# Changes to a minibinder against an OmpH family protein

Target, a bacterial OmpH family outer membrane protein: MTYPIQALMLGITLALMLGCSSGDSKPGAVTVPPETTASKLELANQAQKKADVAMADYTYARKAEYIALMKQELAVIQTELDRLEAKVDATTGAEKAAAKTQLAAVRTQWTAAQARLDEAEAANESTWNDLKQVFSTSYDALKTSFETTRQWISDTIEP

Starting binder, 65 residues: DLNEKYRLEPDAVGDFLKVQNRLMGKHRRQLAASSDGRERADLIRKIRDAQALIPMVLSVYAANQ

Computed backbone of the complex, before any changes:
């Protein structure tokens, strides 16, 4: 079994964006000794760790902006839910109760998303990324349910 | 308290399912009779929307039990 060409190819693939130097064996004291595969992996791991820390610092520095944006987004959905509830309440017909049931389900999702946003707002730098992701998942589900419900009401209640 | 205000009752969920099944049946019959591409795409979307709303409502109902 040849020494894992795939491990070397993965290292070379990562270095390919940095130039093709793997086949060049240059003599002389000017050339830095060749790095081992383990040393290349450690440098790549250190670079990834630094990138992760920088991204975490960046995303936490933007926390207040993100929270303010999401509070506004939830307020818009809340206002639209109020409008749709009023529209449905003014309607008669066999579909009215089903529309109210859907809106109640979306309201439950809205309340859950608000709770996740409150938790994310209380996050510190070490918990922010995880809590932001938990909120973002809840918000995406809410937005999809809201848009689908709004469209269903438009299709079913409006005529 | 807020969860109680919007709590889904079993009869309301049952009625919702009946309405969605009836509307999907109507749209499927319209789709079978349609040869207009825009109308067919719209009917397919309406069926998909109802199909997505059913598990959403059931999931919320189950979480409140």
């Amino acid at each position: 079994m040849t020494y894992p060409i795939q491990a070397l190819m993965l290292g070379i693939t990562l270095a390919l964006m940095l130039g093709c130097s793997s086949g060049d064996s240059k003599p002389g004291a000017v050339t830095v000794p060749p790095e081992t595969t383990a040393s290349k992996l450690e440098l790549a791991n250190q670079a990834q760790k630094k990138a992760d820390v920088a991204m975490a610092d960046y995303t936490y520095a933007r926390k207040a902006e993100y929270i303010a944006l999401m509070k506004q987004e939830l307020a818009v959905i809340q206002t639209e839910l109020d409008r749709l509830e009023a529209k449905v309440d003014a309607t008669t017909g066999a579909e009215k109760a089903a529309a109210k049931t859907q809106l109640a389900a979306v309201r439950t999702q809205w309340t859950a998303a608000q709770a996740r946003l409150d938790e994310a707002e209380a996050a510190n730098e070490s918990t922010w990324n995880d809590l932001k992701q938990v909120f973002s998942t809840s918000y995406d589900a809410l937005k999809t349910s809201f848009e689908t419900t709004r469209q269903w009401i438009s299709d079913t209640i409006e005529p | 308290d807020l969860n109680e205000k919007y709590r889904l009752e079993p009869d309301a969920v049952g009625d919702f399912l009946k309405v969605q099944n009836r509307l999907m049946g109507k749209h499927r019959r319209q789709l079978a009779a349609s040869s207009d591409g825009r109308e067919r795409a719209d009917l397919i979307r309406k069926i998909r929307d109802a199909q997505a709303l059913i598990p959403m409502v059931l999931s919320v109902y189950a979480a409140n039990q």

The site is helical. The binder's second helix lies against target Glu95, Ala98, Thr101, Gln102 and Trp152. Its third helix reaches from target Gln102 to Gln109 on one side and Ser145 to Asp155 on the other. All structures and outcomes here are a model's predictions, unverified by measurement.

Each trial alters the template, meaning the best design so far. Changed residues always belong to the binder.

## Trial 1: Phe16Ile, Leu23Asn, Leu53Val

Phe16 rests on target Ala98, Thr101 and Gln102, Leu23 on Trp152, and Leu53 on Gln102, Thr148 and Trp152. The effect on binding is a probable large impairment. The model finds no reliable placement for this variant. Shrinking these hydrophobic side chains together may hollow out the interface.

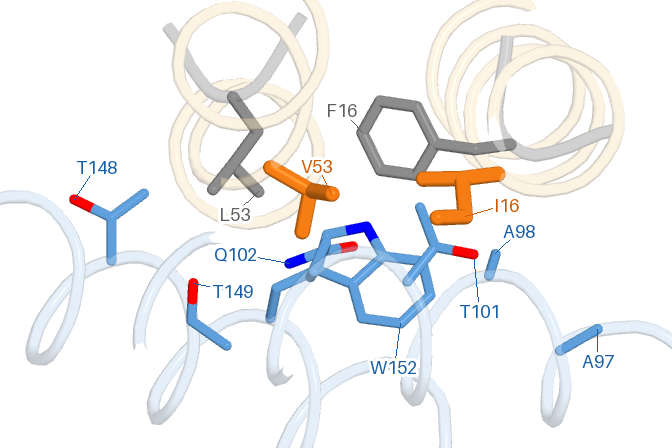
Leu53Val and Phe16Ile on the template's pose near target Thr101, Gln102 and Trp152, with old side chains gray, new ones orange and target residues blue. In every panel, a dashed line is a polar contact in that particular model; the text goes by what most predictions agree on, which may be fewer bonds.

## Trial 2: Leu2Asp, Arg28Glu, Pro55Ala

None of these positions touches the target consistently. With the changes, predicted affinity rises, and the variant becomes the template. The new residues also stay clear, but binder Leu53 now reaches target Thr149. Removing a proline may steady the third helix, although the added negative charge could also matter.

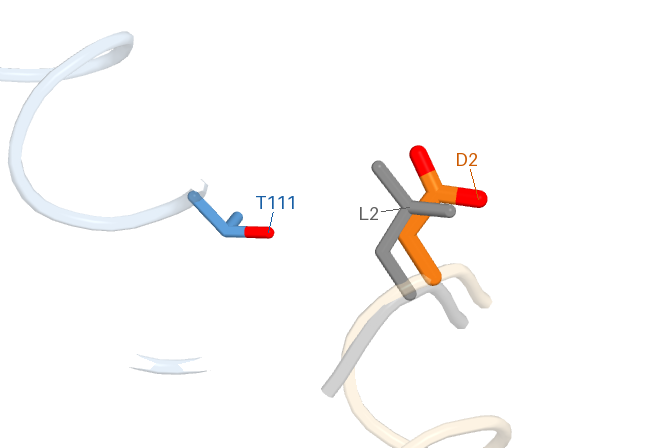
Leu2Asp with target Thr111.

## Trial 3: Leu53Trp

Leu53 sits among target Gln102, Thr148, Thr149 and Trp152. The binder bearing tryptophan is predicted to engage far less tightly than the template. Its position on the target becomes uncertain, probably because the indole is too bulky for this enclosed spot.

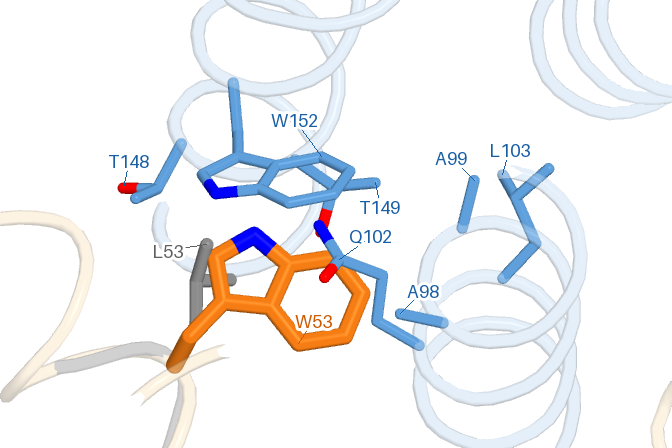
Leu53Trp on the template's pose, amid target Gln102, Thr148, Thr149 and Trp152.

## Trial 4: Gln20Met

Gln20 hydrogen-bonds to target Gln102 and Trp152 and leans on the latter. The bottom line is improved predicted binding, so Met20 is carried forward. Methionine gives up the hydrogen bonds but stays against Trp152. A flexible nonpolar chain plausibly suits the indole and costs less to strip of water than an amide.

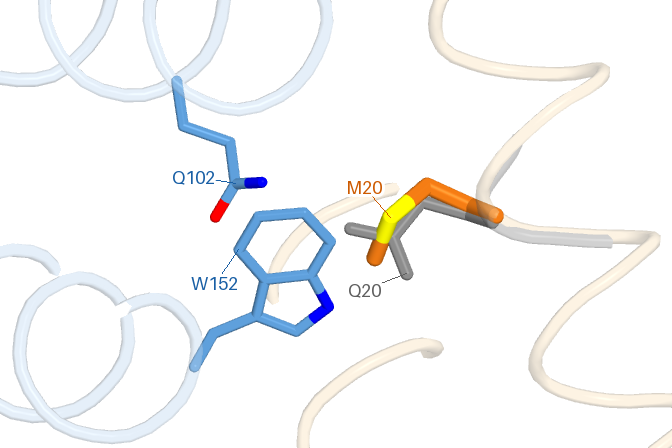
Gln20Met beside target Gln102 and Trp152.

## Trial 5: Asp1Glu, Leu8Phe, Arg45Tyr

Asp1 has no lasting contact, and Leu8, in a loop, touches target Ala104. Arg45 lies along target Gln151 and forms a salt bridge with Asp155. For this variant, computed affinity falls sharply. No dependable complex emerges. Tyrosine cannot supply the salt bridge, a likely cost, though Phe8 may also crowd the surface.

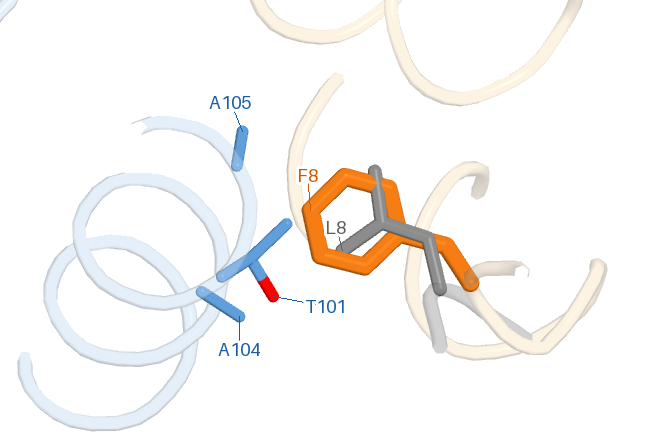
Leu8Phe on the template's pose near target Thr101, Ala104 and Ala105.

## Trial 6: Val19Ile, Leu53Val, Val57Tyr

Val19 meets target Ala98, Val57 meets Gln102, and Leu53 fills the spot beside Trp152. Swapped into the template, these changes severely impair modelled binding. The variant does not settle into a clear position. Valine may underfill position 53 while tyrosine overfills 57, but neither is tested alone.

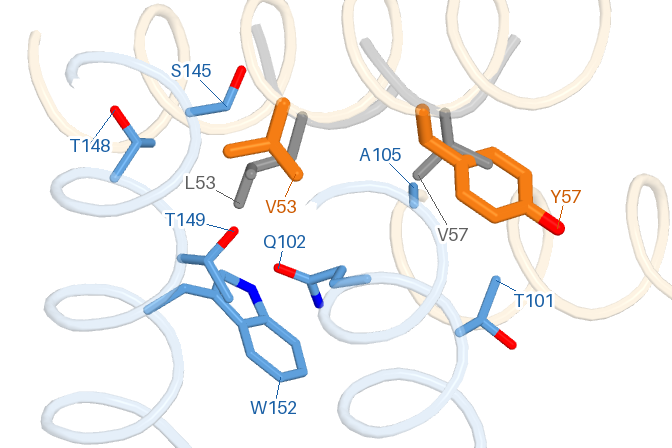
Leu53Val and Val57Tyr on the template's pose near target Gln102, Ala105 and Trp152.

## Trial 7: Gly37Ser

Gly37, in the third helix, lies away from the target. The change is a probable wash, and the template keeps glycine. Serine makes no lasting contact either, which fits the indifference.

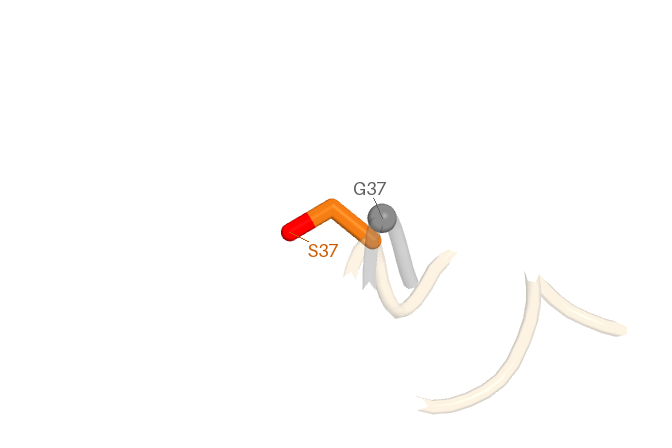
Gly37Ser, with no target residue near enough to draw.

## Trial 8: Phe16Leu

The Phe16 ring spans target Ala98, Thr101 and Gln102. With leucine, predicted affinity falls. Leu16 keeps Ala98 and Thr101 but loses Gln102, while binder Leu8 picks up Ala105. The smaller side chain apparently covers this patch less well than a flat ring.

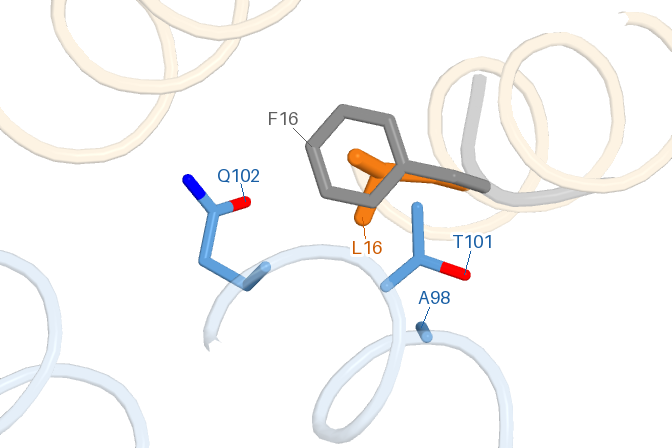
Phe16Leu against target Ala98, Thr101 and Gln102.

## Trial 9: Arg45His

Arg45 runs past target Gln151 to pair with Asp155. The binder bearing histidine is expected to hold the target much less tightly than the template does. His45 reaches neither partner, and binder Met56 loses target Gln109. Binder Asp49 no longer sits close to the like-charged Asp155, but any relief is insufficient. Histidine, shorter and mostly neutral, probably cannot anchor this end of the helix.

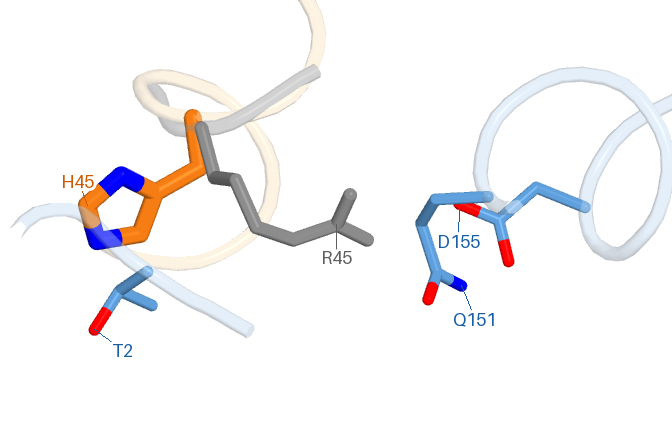
Arg45His near target Gln151 and Asp155.

## Trial 10: Asn3Asp, Tyr6Asn, Asn64Gln

Asn3 grazes target Thr111, Tyr6 lies on Ala104 and Arg107, and Asn64 just reaches Thr108. The net result is better predicted binding, and all three changes enter the template. Asp3 still skims Thr111, Asn6 keeps only Arg107, and Gln64 hydrogen-bonds to Thr108. Glutamine's extra reach is a plausible contributor, as is added negative charge in the region of Arg107, but the credit cannot be divided.

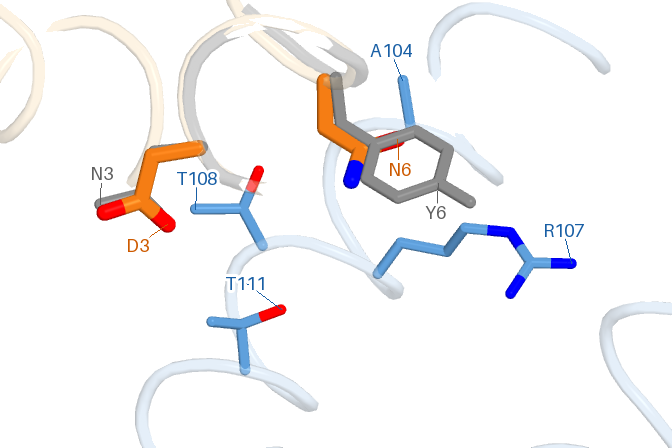
Tyr6Asn and Asn3Asp near target Ala104, Arg107 and Thr111.

## Trial 11: Phe16Trp, Asp49Glu, Leu53Arg

Phe16 and Leu53 flank target Gln102, while Asp49 touches Thr148 near the negative Asp155. Predicted affinity drops steeply relative to the template. The model cannot place the variant with any certainty. Every replacement is larger, and arginine would bury a charge where leucine fits, so crowding and lost hydration are reasonable suspects.

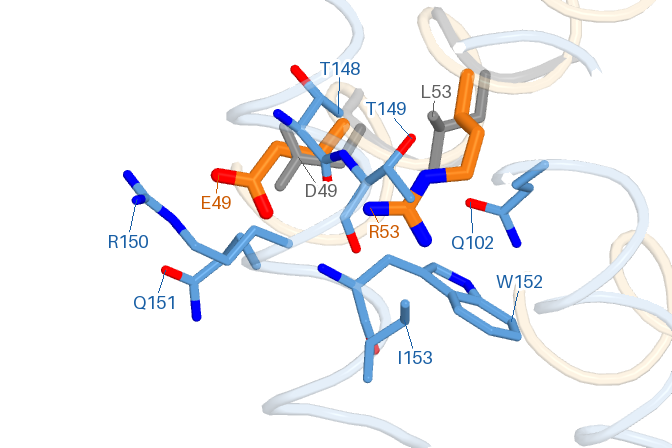
Leu53Arg and Asp49Glu on the template's pose near target Gln102, Thr148 and Trp152.

## Trial 12: Asn6Tyr, Arg22Ser, Asp49Asn

Asn6 touches target Arg107, Arg22 forms a salt bridge with Glu95, and Asp49 rests on Thr148 near Asp155. Together, the changes leave modelled binding about the same, and the template stands. Tyr6 regains Ala104, Ser22 loses the bridge, and Asn49 keeps Thr148 without the charge repulsion. Either gains and losses cancel, or these contacts matter little.

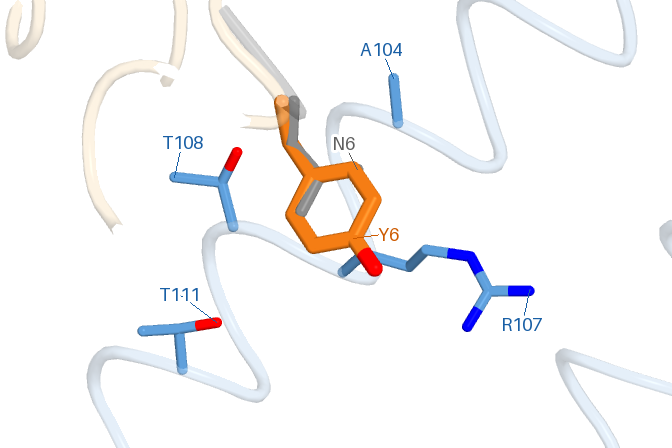
Asn6Tyr near target Ala104 and Arg107.

## Trial 13: Met20Ala, Arg22Val, Leu23Trp

Met20 and Leu23 both lie against target Trp152, and Arg22 pairs with Glu95. The combination is a probable impairment. Ala20 and Val22 lose touch with the target. Trp23 spreads over Trp152, Asp155 and Thr156, and binder Val19 now meets Trp152. Since Arg22 is lost without net harm in trial 12, the missing methionine or the bulky tryptophan seems the likelier cause.

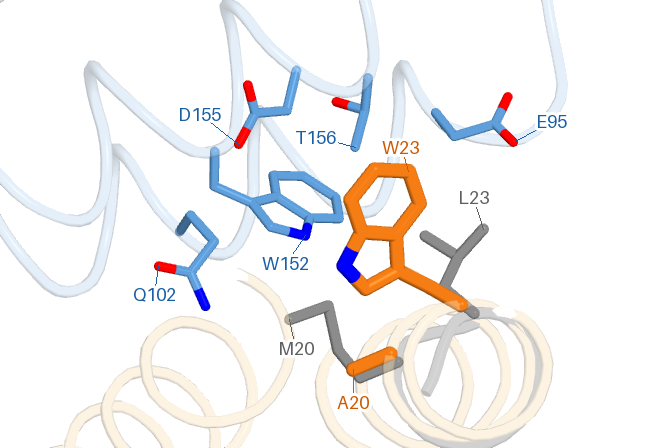
Leu23Trp and Met20Ala around target Trp152, Asp155 and Thr156.

## Trial 14: Phe16Tyr, Arg45Asn, Gln64Asn

Phe16 covers target Ala98, Thr101 and Gln102, Arg45 pairs with Asp155, and Gln64 hydrogen-bonds to Thr108. With these changes, computed affinity falls a long way. Tyr16 keeps the ring's contacts and adds a hydrogen bond to Gln102, but Asn45 disengages and Asn64 only brushes Thr108.

Elsewhere, binder Leu8 gains target Ala105, Asn6 loses Arg107, and Lys46 and Asp49 are no longer close to Asp155. The resemblance to trial 9 suggests that losing Arg45 is a major cause.

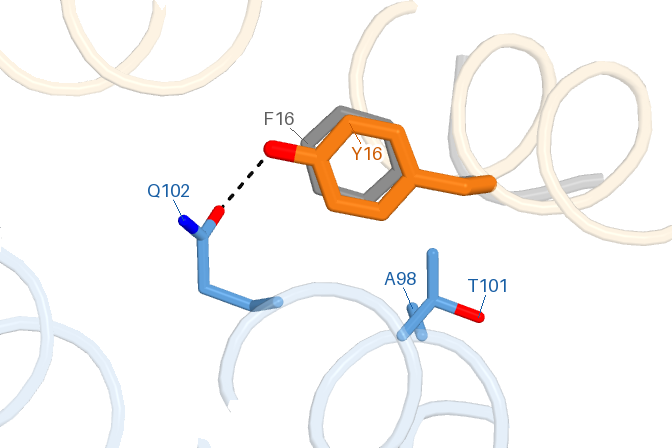
Phe16Tyr against target Ala98, Thr101 and Gln102.

## Trial 15: Leu23Gln, Asp49Asn, Ala50Asn

Leu23 leans on target Trp152, Asp49 touches Thr148, and Ala50 has no regular partner. This variant is predicted to bind about as tightly as the template, which is retained. Gln23 stays against Trp152 and hydrogen-bonds to it and Thr156. Asn50 also bonds to Trp152, and Asn49 keeps Thr148 while removing the repulsion with Asp155. The new bonds may merely repay the cost of taking these amides out of water.

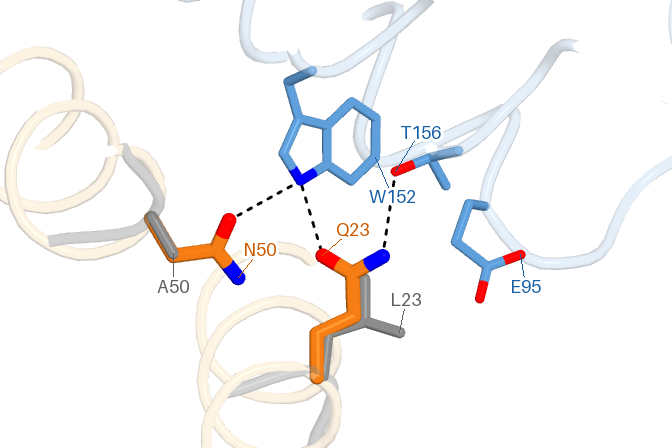
Leu23Gln and Ala50Asn near target Trp152 and Thr156.

## Trial 16: Leu8Met, Phe16Leu, Arg22Trp

Leu8 touches target Ala104, Phe16 covers the patch around Thr101, and Arg22 pairs with Glu95. The upshot is much poorer predicted binding, with no trustworthy arrangement of the complex. Phe16Leu alone does less harm in trial 8, so Met8, Trp22 or both probably add to the loss.

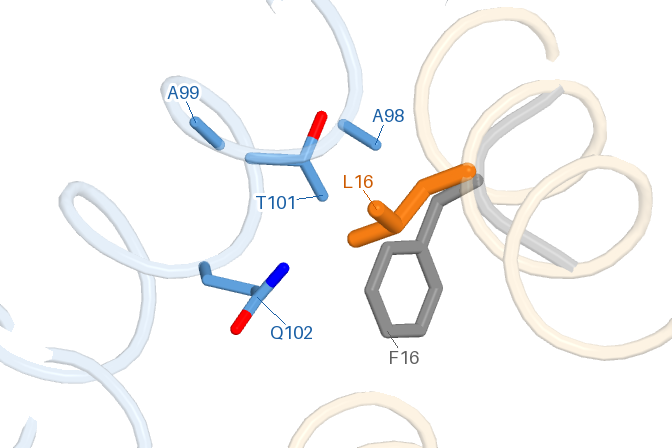
Phe16Leu on the template's pose near target Ala98, Thr101 and Gln102.

## The resulting design

The best design is the template from trial 10, carrying Leu2Asp, Asn3Asp, Tyr6Asn, Gln20Met, Arg28Glu, Pro55Ala and Asn64Gln. It is predicted to bind far better than the start, with a confidently modelled interface.

Final binder: DDDEKNRLEPDAVGDFLKVMNRLMGKHERQLAASSDGRERADLIRKIRDAQALIAMVLSVYAAQQ

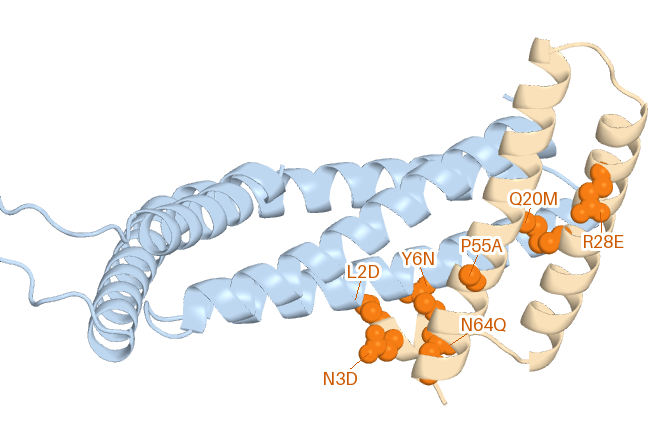
The final complex, with the target pale blue, the binder pale orange and side chains that differ from the start as orange spheres.

## What this target wants

The predictions favor a snug, largely nonpolar center around target Gln102 and Trp152. On the binder, that means a phenyl ring at position 16, methionine over glutamine at 20, and leucine at 53. Met56 and Val60 extend the interface toward target Ala105 and Gln109, though neither is varied. At the edge, the predictions favor the long, positive Arg45 reaching target Asp155.

Gln64 bonding to target Thr108, Ala55 within the helix, and the added acidic residues all come from favorable combinations, without individual evidence. Positions 6, 22, 23 and 49 accept some substitutions in combination, and position 37 tolerates serine.

The predictions argue against trading Phe16 for leucine, enlarging Leu53 to tryptophan, or replacing Arg45 with a shorter or uncharged residue. Valine and arginine at 53 appear only in strongly disfavored combinations. Extra hydrogen bonds around Trp152 bring no evident gain in predicted affinity, so close fit seems the better guide there.